Side-chain substitutions in a minibinder against a Spirosoma immunity protein

A leucine on one of the target's helices, ringed by binder side chains, was the most distinctive residue of the site studied here. The target was an Immunity protein 40 domain-containing protein from Spirosoma, possibly a single domain of it, and the binder was a 66-residue minibinder. All structures were predicted, and every outcome was computed from their interfaces rather than measured.

Target sequence: MRTLAAKLGHLRKKIEEERGEFTLFTFVLPEDTIAWDLLVAAKWIDDDRTVALRYLVEEVQKVVTKEELLAISGILLLDSNELYSPGAIGSETGWEENNIEFYGRHVPKVYVFKAPIEDFQIAASR

Starting binder sequence: MKRETMMERYERKRKRREALYRRLVREAERALERARRAGVSPERVEELRDDALVRIRKFLWLQDDL

Folding the sequences together gives this model.
């Protein structure tokens, strides 16, 4: 999974250069599943969700192996207007967190490449 | 006037996608079992399975509406 997370981190930077900044770019393992979701939000995504989703699907398909593709259950577009973004947290290769509160939901594992500082919930809420 | 939160919307979409994925995979496995019984080689059956799973994932990735 670390290799896939690194690929997604490089892809994030490429996409930001081509389209615009992300407000949220995280790779999340939901409870009770073995497949991951790529959760993203950006103003340019909100402008045209259909075009943005097609673009994102194409870009992800270009960098993943067949095995990695099967490990991704979805690419989910969140509304950037529901996220506050005065500053960002995360790392290029994905900051790993385990058993955290993520927007009010328990998440067993997440790689954080970019997220709003004020919207990111860490174990301190426990 | 209760409104669905962002994360409630995500979870609803995720659960629907997972259920559909499991159903589509079961249908694919049934078709592959029929191919095995019809004498399709094990190597070809595995190739068909990989292709089907990839197609199912790609199809579900494009489902933004629920």
């Amino acid at each position: 999974m670390r290799t896939l997370a690194a690929k997604l981190g490089h892809l994030r930077k490429k996409i930001e250069e081509e389209r615009g900044e992300f407000t949220l770019f995280t790779f999340v393992l939901p409870e009770d599943t073995i497949a991951w979701d790529l959760l993203v939000a950006a103003k340019w995504i909100d402008d045209d969700r259909t075009v943005a989703l097609r673009y994102l699907v194409e870009e992800v398909q270009k960098v993943v192996t067949k095995e990695e593709l099967l490990a991704i259950s979805g690419i989910l577009l969140l509304d950037s207007n529901e996220l506050y973004s005065p500053g960002a947290i995360g790392s290029e290769t994905g900051w790993e967190e385990n058993n955290i509160e993520f927007y009010g939901r328990h998440v067993p594992k997440v790689y954080v490449f970019k997220a709003p500082i004020e919207d990111f919930q860490i174990a301190a809420s426990r | 006037m209760k409104r669905e939160t962002m994360m409630e919307r995500y979870e609803r979409k995720r659960k629907r996608r997972e259920a559909l994925y499991r159903r589509l995979v079961r249908e694919a496995e049934r078709a592959l079992e029929r191919a095995r019984r019809a004498g399709v080689s094990p190597e070809r059956v595995e190739e068909l399975r990989d292709d089907a799973l990839v197609r199912i994932r790609k199809f579900l990735w494009l489902q933004d509406d629920l």

That leucine, Leu69, lay in a largely nonpolar patch with Val57, Leu70, Ile72 and Ile75, facing the binder's second helix. The first helix ran across the target's Asp37, Leu76, Leu78, Glu82 and Arg105. Each step altered the best design so far, called the reference, and was compared with it.

The first step combined R9K, E11D and K58R, and predicted affinity matched the reference. Lys9 preserved the salt bridge to the target's Glu82, and Asp11 added one to Arg105. On the second helix, Arg58 kept the lysine's contact with the target's Gln61 but lost Leu69. These charge-preserving substitutions were not retained.

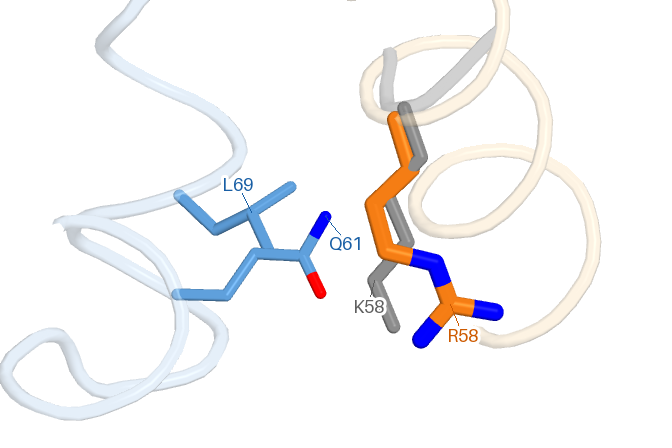
K58R beside the target's Gln61 and Leu69, with the old side chain in gray, the new in orange and target residues in blue. Each close-up shows one of several predicted models, with close polar atoms joined by dashes; the discussion ignores those that don't recur across predictions.

With M6L engineered into the first helix, the target was expected to find an essentially unchanged partner. Methionine had lain against the target's Leu78, Glu82, Leu83 and Tyr103, whereas leucine reached only Leu78 and Leu83. A shorter nonpolar side chain seemed sufficient, but Met6 stayed.

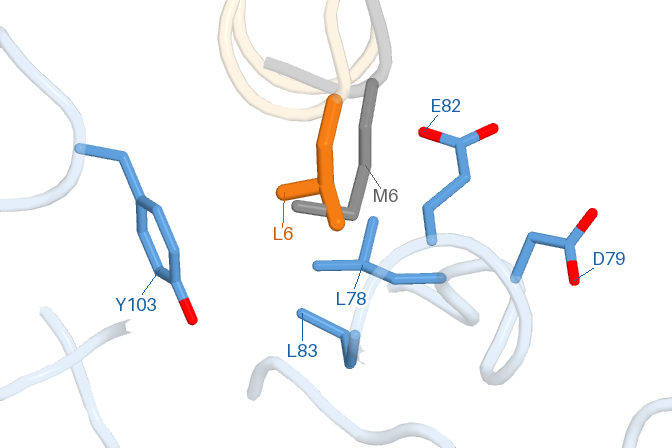
M6L near the target's Leu78, Glu82, Leu83 and Tyr103.

Modelled binding of the M6F, V54L and D64W variant was impaired. Phe6 touched the target's Leu78 and Tyr103 but not Glu82 or Leu83, while Leu54 kept the valine's partners, Lys66, Leu69 and Leu70. In the terminal loop, Trp64 gave up the aspartate's salt bridge to the target's Arg49 and settled on Leu76. The binder's Arg17 also left Gly74 and Leu76, so the cause could not be singled out.

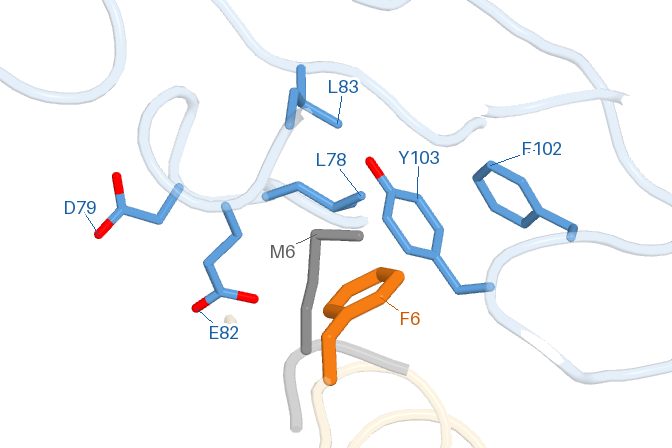
M6F near the target's Leu78, Leu83 and Tyr103.

For M6V, R14A and R57L together, predicted affinity fell. Val6 no longer reached the target's Tyr103, and Ala14 lost Pro30. The binder's Arg57 had hydrogen-bonded to the backbone of Leu70 and Ile72; leucine, whose side chain cannot donate such bonds, only rested on Leu69 and Leu70. This was a plausible cause, though not an isolated one.

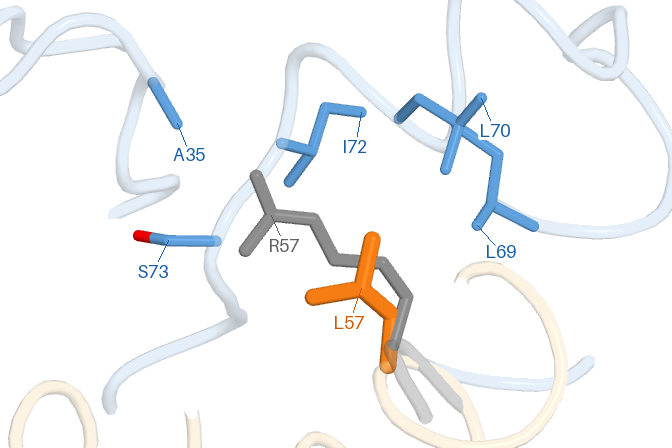
R57L with the target's Leu69, Leu70, Ile72 and Ser73.

The verdict computed for E18R with K58Q was neutral. Position 18 made no lasting contact with either charge, and Gln58 lay against the target's Gln61 and Leu69 as lysine had. The positive charge at 58 appeared dispensable, and the reference stood.

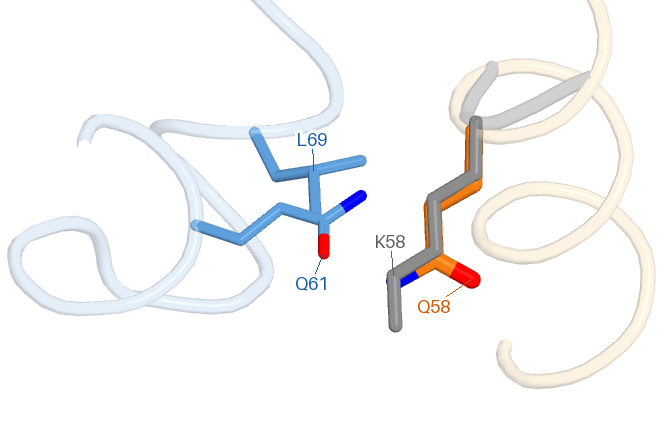
K58Q beside the target's Gln61 and Leu69.

The next variant carried K58I, D65P and L66A, and its predicted affinity increased. Ile58 still met the target's Gln61 and Leu69, now with a wholly nonpolar side chain that should suit the leucine. Loop positions 65 and 66, previously without steady contacts, formed backbone hydrogen bonds to the target's Arg49, and Pro65 lay against Thr50 and Leu53. The binder's Asp64 lost its salt bridge to Arg49, but Lys13 was no longer near that like charge. All three substitutions were carried forward, with the credit undivided.

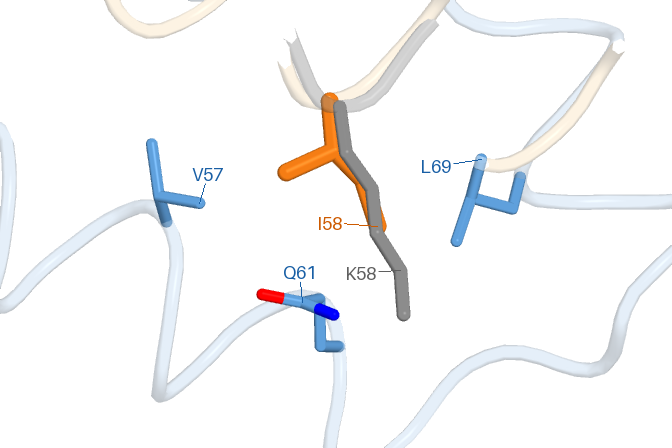
K58I with the target's Val57, Gln61 and Leu69.

Introducing E11D and R22K was predicted to leave the binder about as tight a partner as before. Asp11 again added a salt bridge to the target's Arg105, and position 22 remained outside the interface. Exposed ion pairs often yield little because they compete with water. Neither substitution was kept.

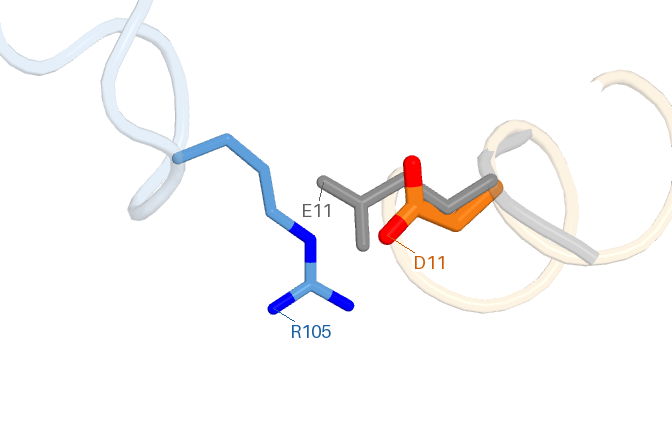
E11D beside the target's Arg105.

In the model, binding of the D50L variant was improved. Aspartate on the second helix had touched only the target's Lys66; leucine kept that contact and reached Leu70, probably extending the nonpolar patch. The binder's Trp61 also gained a hydrogen bond to the backbone of Ser73, and Leu62 met the target's Leu53. Made alone, D50L could be credited with the gain, and it entered the reference.

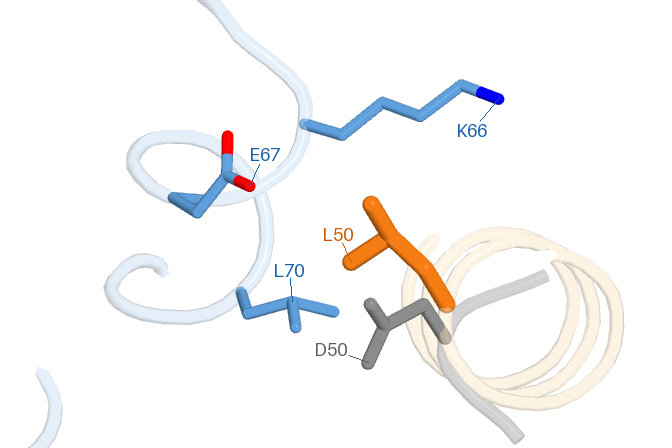
D50L with the target's Lys66, Glu67 and Leu70.

With E8D and R22K, computed affinity stayed level. Asp8 formed a salt bridge to the target's Arg105 where glutamate had made no stable contact, and Lys22 again found no partner. More pairing with this arginine brought no evident benefit, and the variant was dropped.

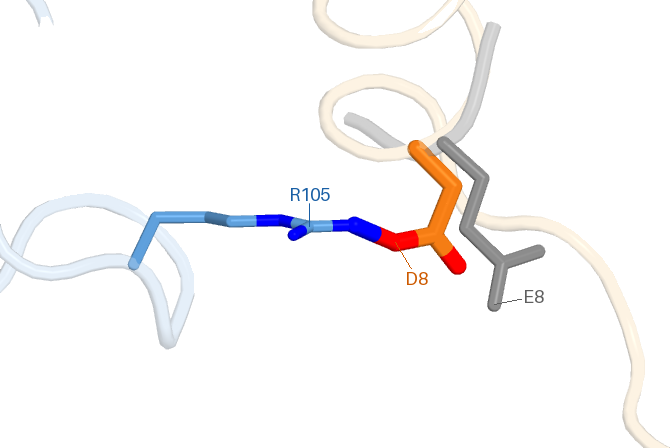
E8D beside the target's Arg105.

E11D, R22K and L62Y together also drew a neutral prediction. The reference's Glu11 by now paired with the target's Arg105, so aspartate added little, and position 22 stayed clear. Near the end of the second helix, Tyr62 kept the leucine's contacts with the target's Leu53 and Val57 but not Arg54, while the binder's Arg57 lost its hydrogen bond to Ile72. The ring was tolerated but not adopted.

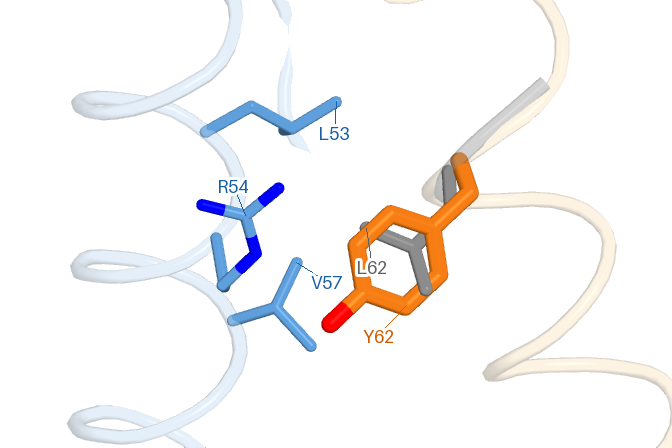
L62Y with the target's Leu53, Arg54 and Val57.

A variant bearing E11D and F59Y matched the reference in expected affinity. Asp11 maintained the pairing with the target's Arg105, and neither aromatic residue at 59 on the second helix engaged the target. The reference was left as it was.

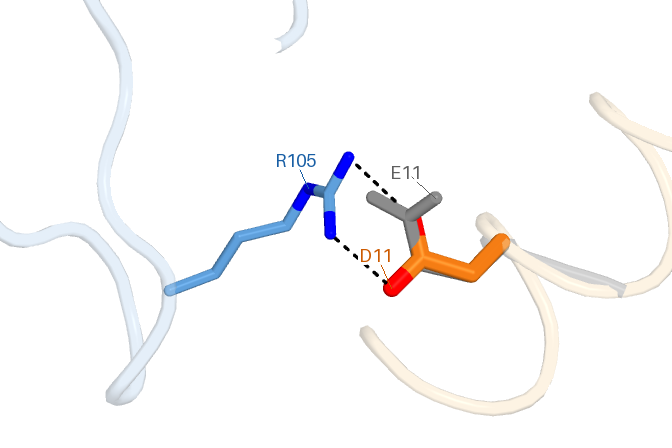
E11D next to the target's Arg105.

With L50K and W61T built in, the target was predicted to find a far looser partner. Tryptophan had spanned the target's Val57, Val60, Leu69, Ile72, Gly74 and Ile75 and hydrogen-bonded to the backbone of Ile72 and Ser73. The much smaller threonine touched only Leu53 and Ile75, and the binder's Arg57 came away from Leu69 and Leu70. Lys50 kept its neighbours and gained a salt bridge to Glu67. Removal of the indole was the likelier cause, although it was never tested alone.

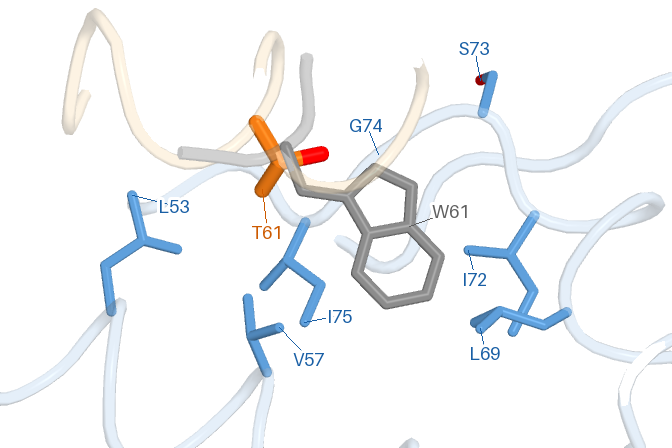
W61T with the target's Val57, Leu69, Ile72 and Ile75.

Predicted binding of the R17H, L50F and P65D variant was severely impaired. In the reference, Arg17 on the first helix made a salt bridge to the target's Asp37 and hydrogen bonds to Ser73; histidine, shorter and mostly uncharged, held no contact. Asp65 lost the proline's contact with the target's Leu53. Phe50 still covered Lys66 and Leu70 and also touched Glu67, though the binder's Asp51 lost its salt bridge to Lys66.

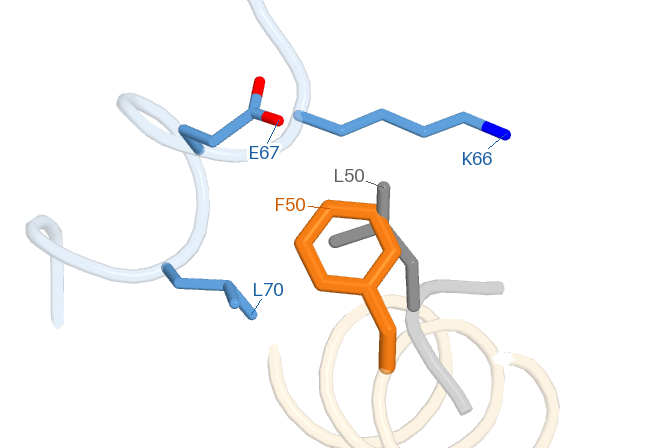
L50F with the target's Lys66, Glu67 and Leu70.

For R17H with L50E and V54Q, modelled affinity fell steeply. His17 was again disengaged, Glu50 left the target's Lys66 and Leu70, and the Asp51 salt bridge again disappeared. Gln54 kept the valine's contacts but set a polar amide beside Leu69 and Leu70. Sharing R17H with the previous step implicated Arg17, but both variants had also replaced Leu50.

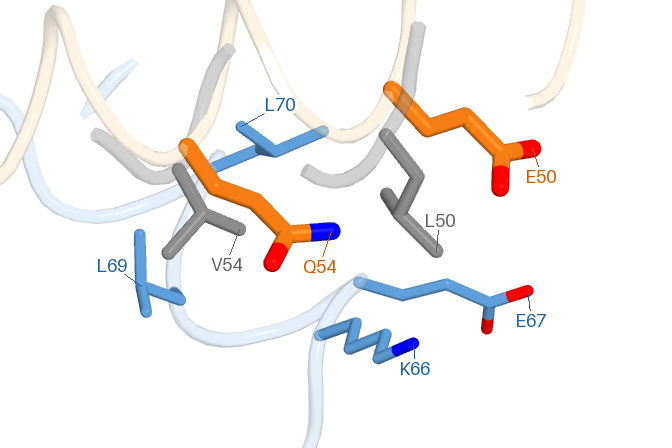
V54Q and L50E with the target's Lys66, Glu67, Leu69 and Leu70.

The computed verdict on A31D, I58P and P65N was a loss, which the contacts did not explain. Position 31 stayed away from the target, Pro58 still met Gln61 and Leu69, and Asn65 still met Leu53. Proline may have strained the second helix, since it lacks the amide hydrogen used in helical bonding.

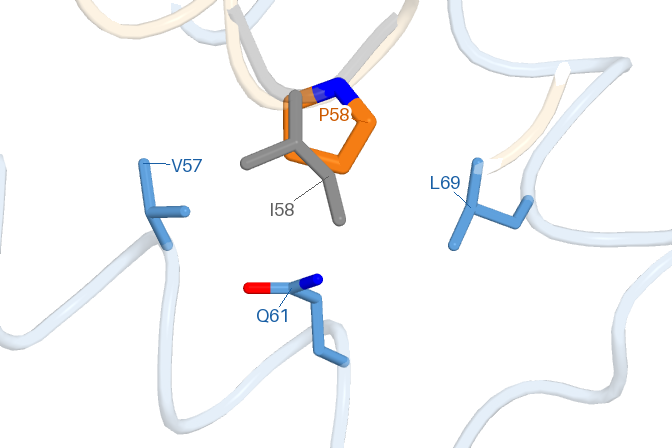
I58P with the target's Val57, Gln61 and Leu69.

R26A on the binder's first helix left predicted affinity matched to the reference. Neither arginine nor alanine made steady contact with the target, and the substitution was not kept.

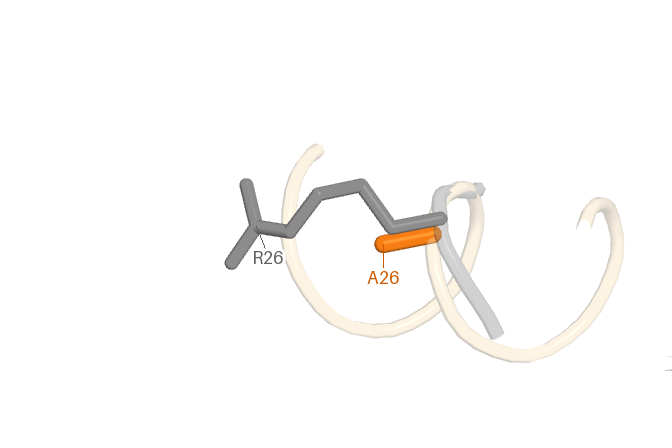
R26A, with no target residue close enough to be drawn.

Engineering in L62Y and D64Y was expected to give the target a tighter partner. Tyr62 again rested on the target's Leu53 and Val57, without the leucine's contact with Arg54. Asp64 had only grazed Leu53, and Tyr64 only grazed Ile75 and Leu76, but the binder's Pro65 gained a backbone-to-backbone hydrogen bond with Leu77 on a target strand. Arg57 and Trp61 lost hydrogen bonds to the target's Ile72 and Ser73, respectively. As L62Y had been neutral in other company, Tyr64 or the pair may have helped by repositioning the loop. Both were retained.

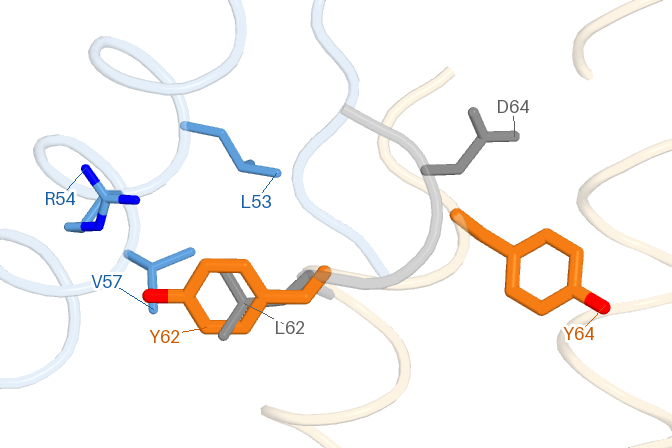
L62Y and D64Y, with the target's Leu53, Arg54 and Val57.

This design, carrying D50L, K58I, L62Y, D64Y, D65P and L66A, was the best overall. It was predicted to bind far better than the start, and its modelled interface was of high confidence.

Final binder sequence: MKRETMMERYERKRKRREALYRRLVREAERALERARRAGVSPERVEELRLDALVRIRIFLWYQYPA

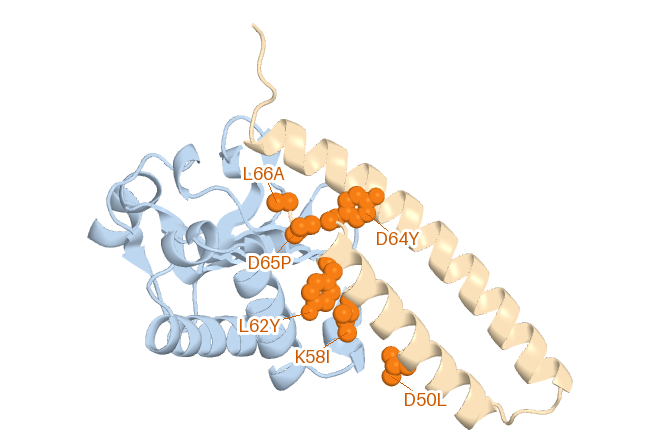
The final complex, with the target in pale blue, the binder in pale orange and side chains that differ from the start as orange spheres.

The predictions favored a nonpolar face over the target's Val57, Leu69, Leu70 and Ile75, with the large Trp61 at its centre and Leu50, Val54 and Ile58 alongside. Leu50 was the only gain traced to a single substitution. They also favored long hydrogen-bond donors, Arg17 at the target's Asp37 and Ser73 and Arg57 at the backbone of Leu70, and a loop with Tyr64 and Pro65 that reached Leu77. Position 6 accepted methionine or leucine, and 62 leucine or tyrosine, while extra salt bridges to the target's Arg105 offered no evident gain. On the evidence of combined substitutions, the predictions argued against shrinking Trp61, replacing either arginine, returning an acid to position 50, or placing proline within the second helix.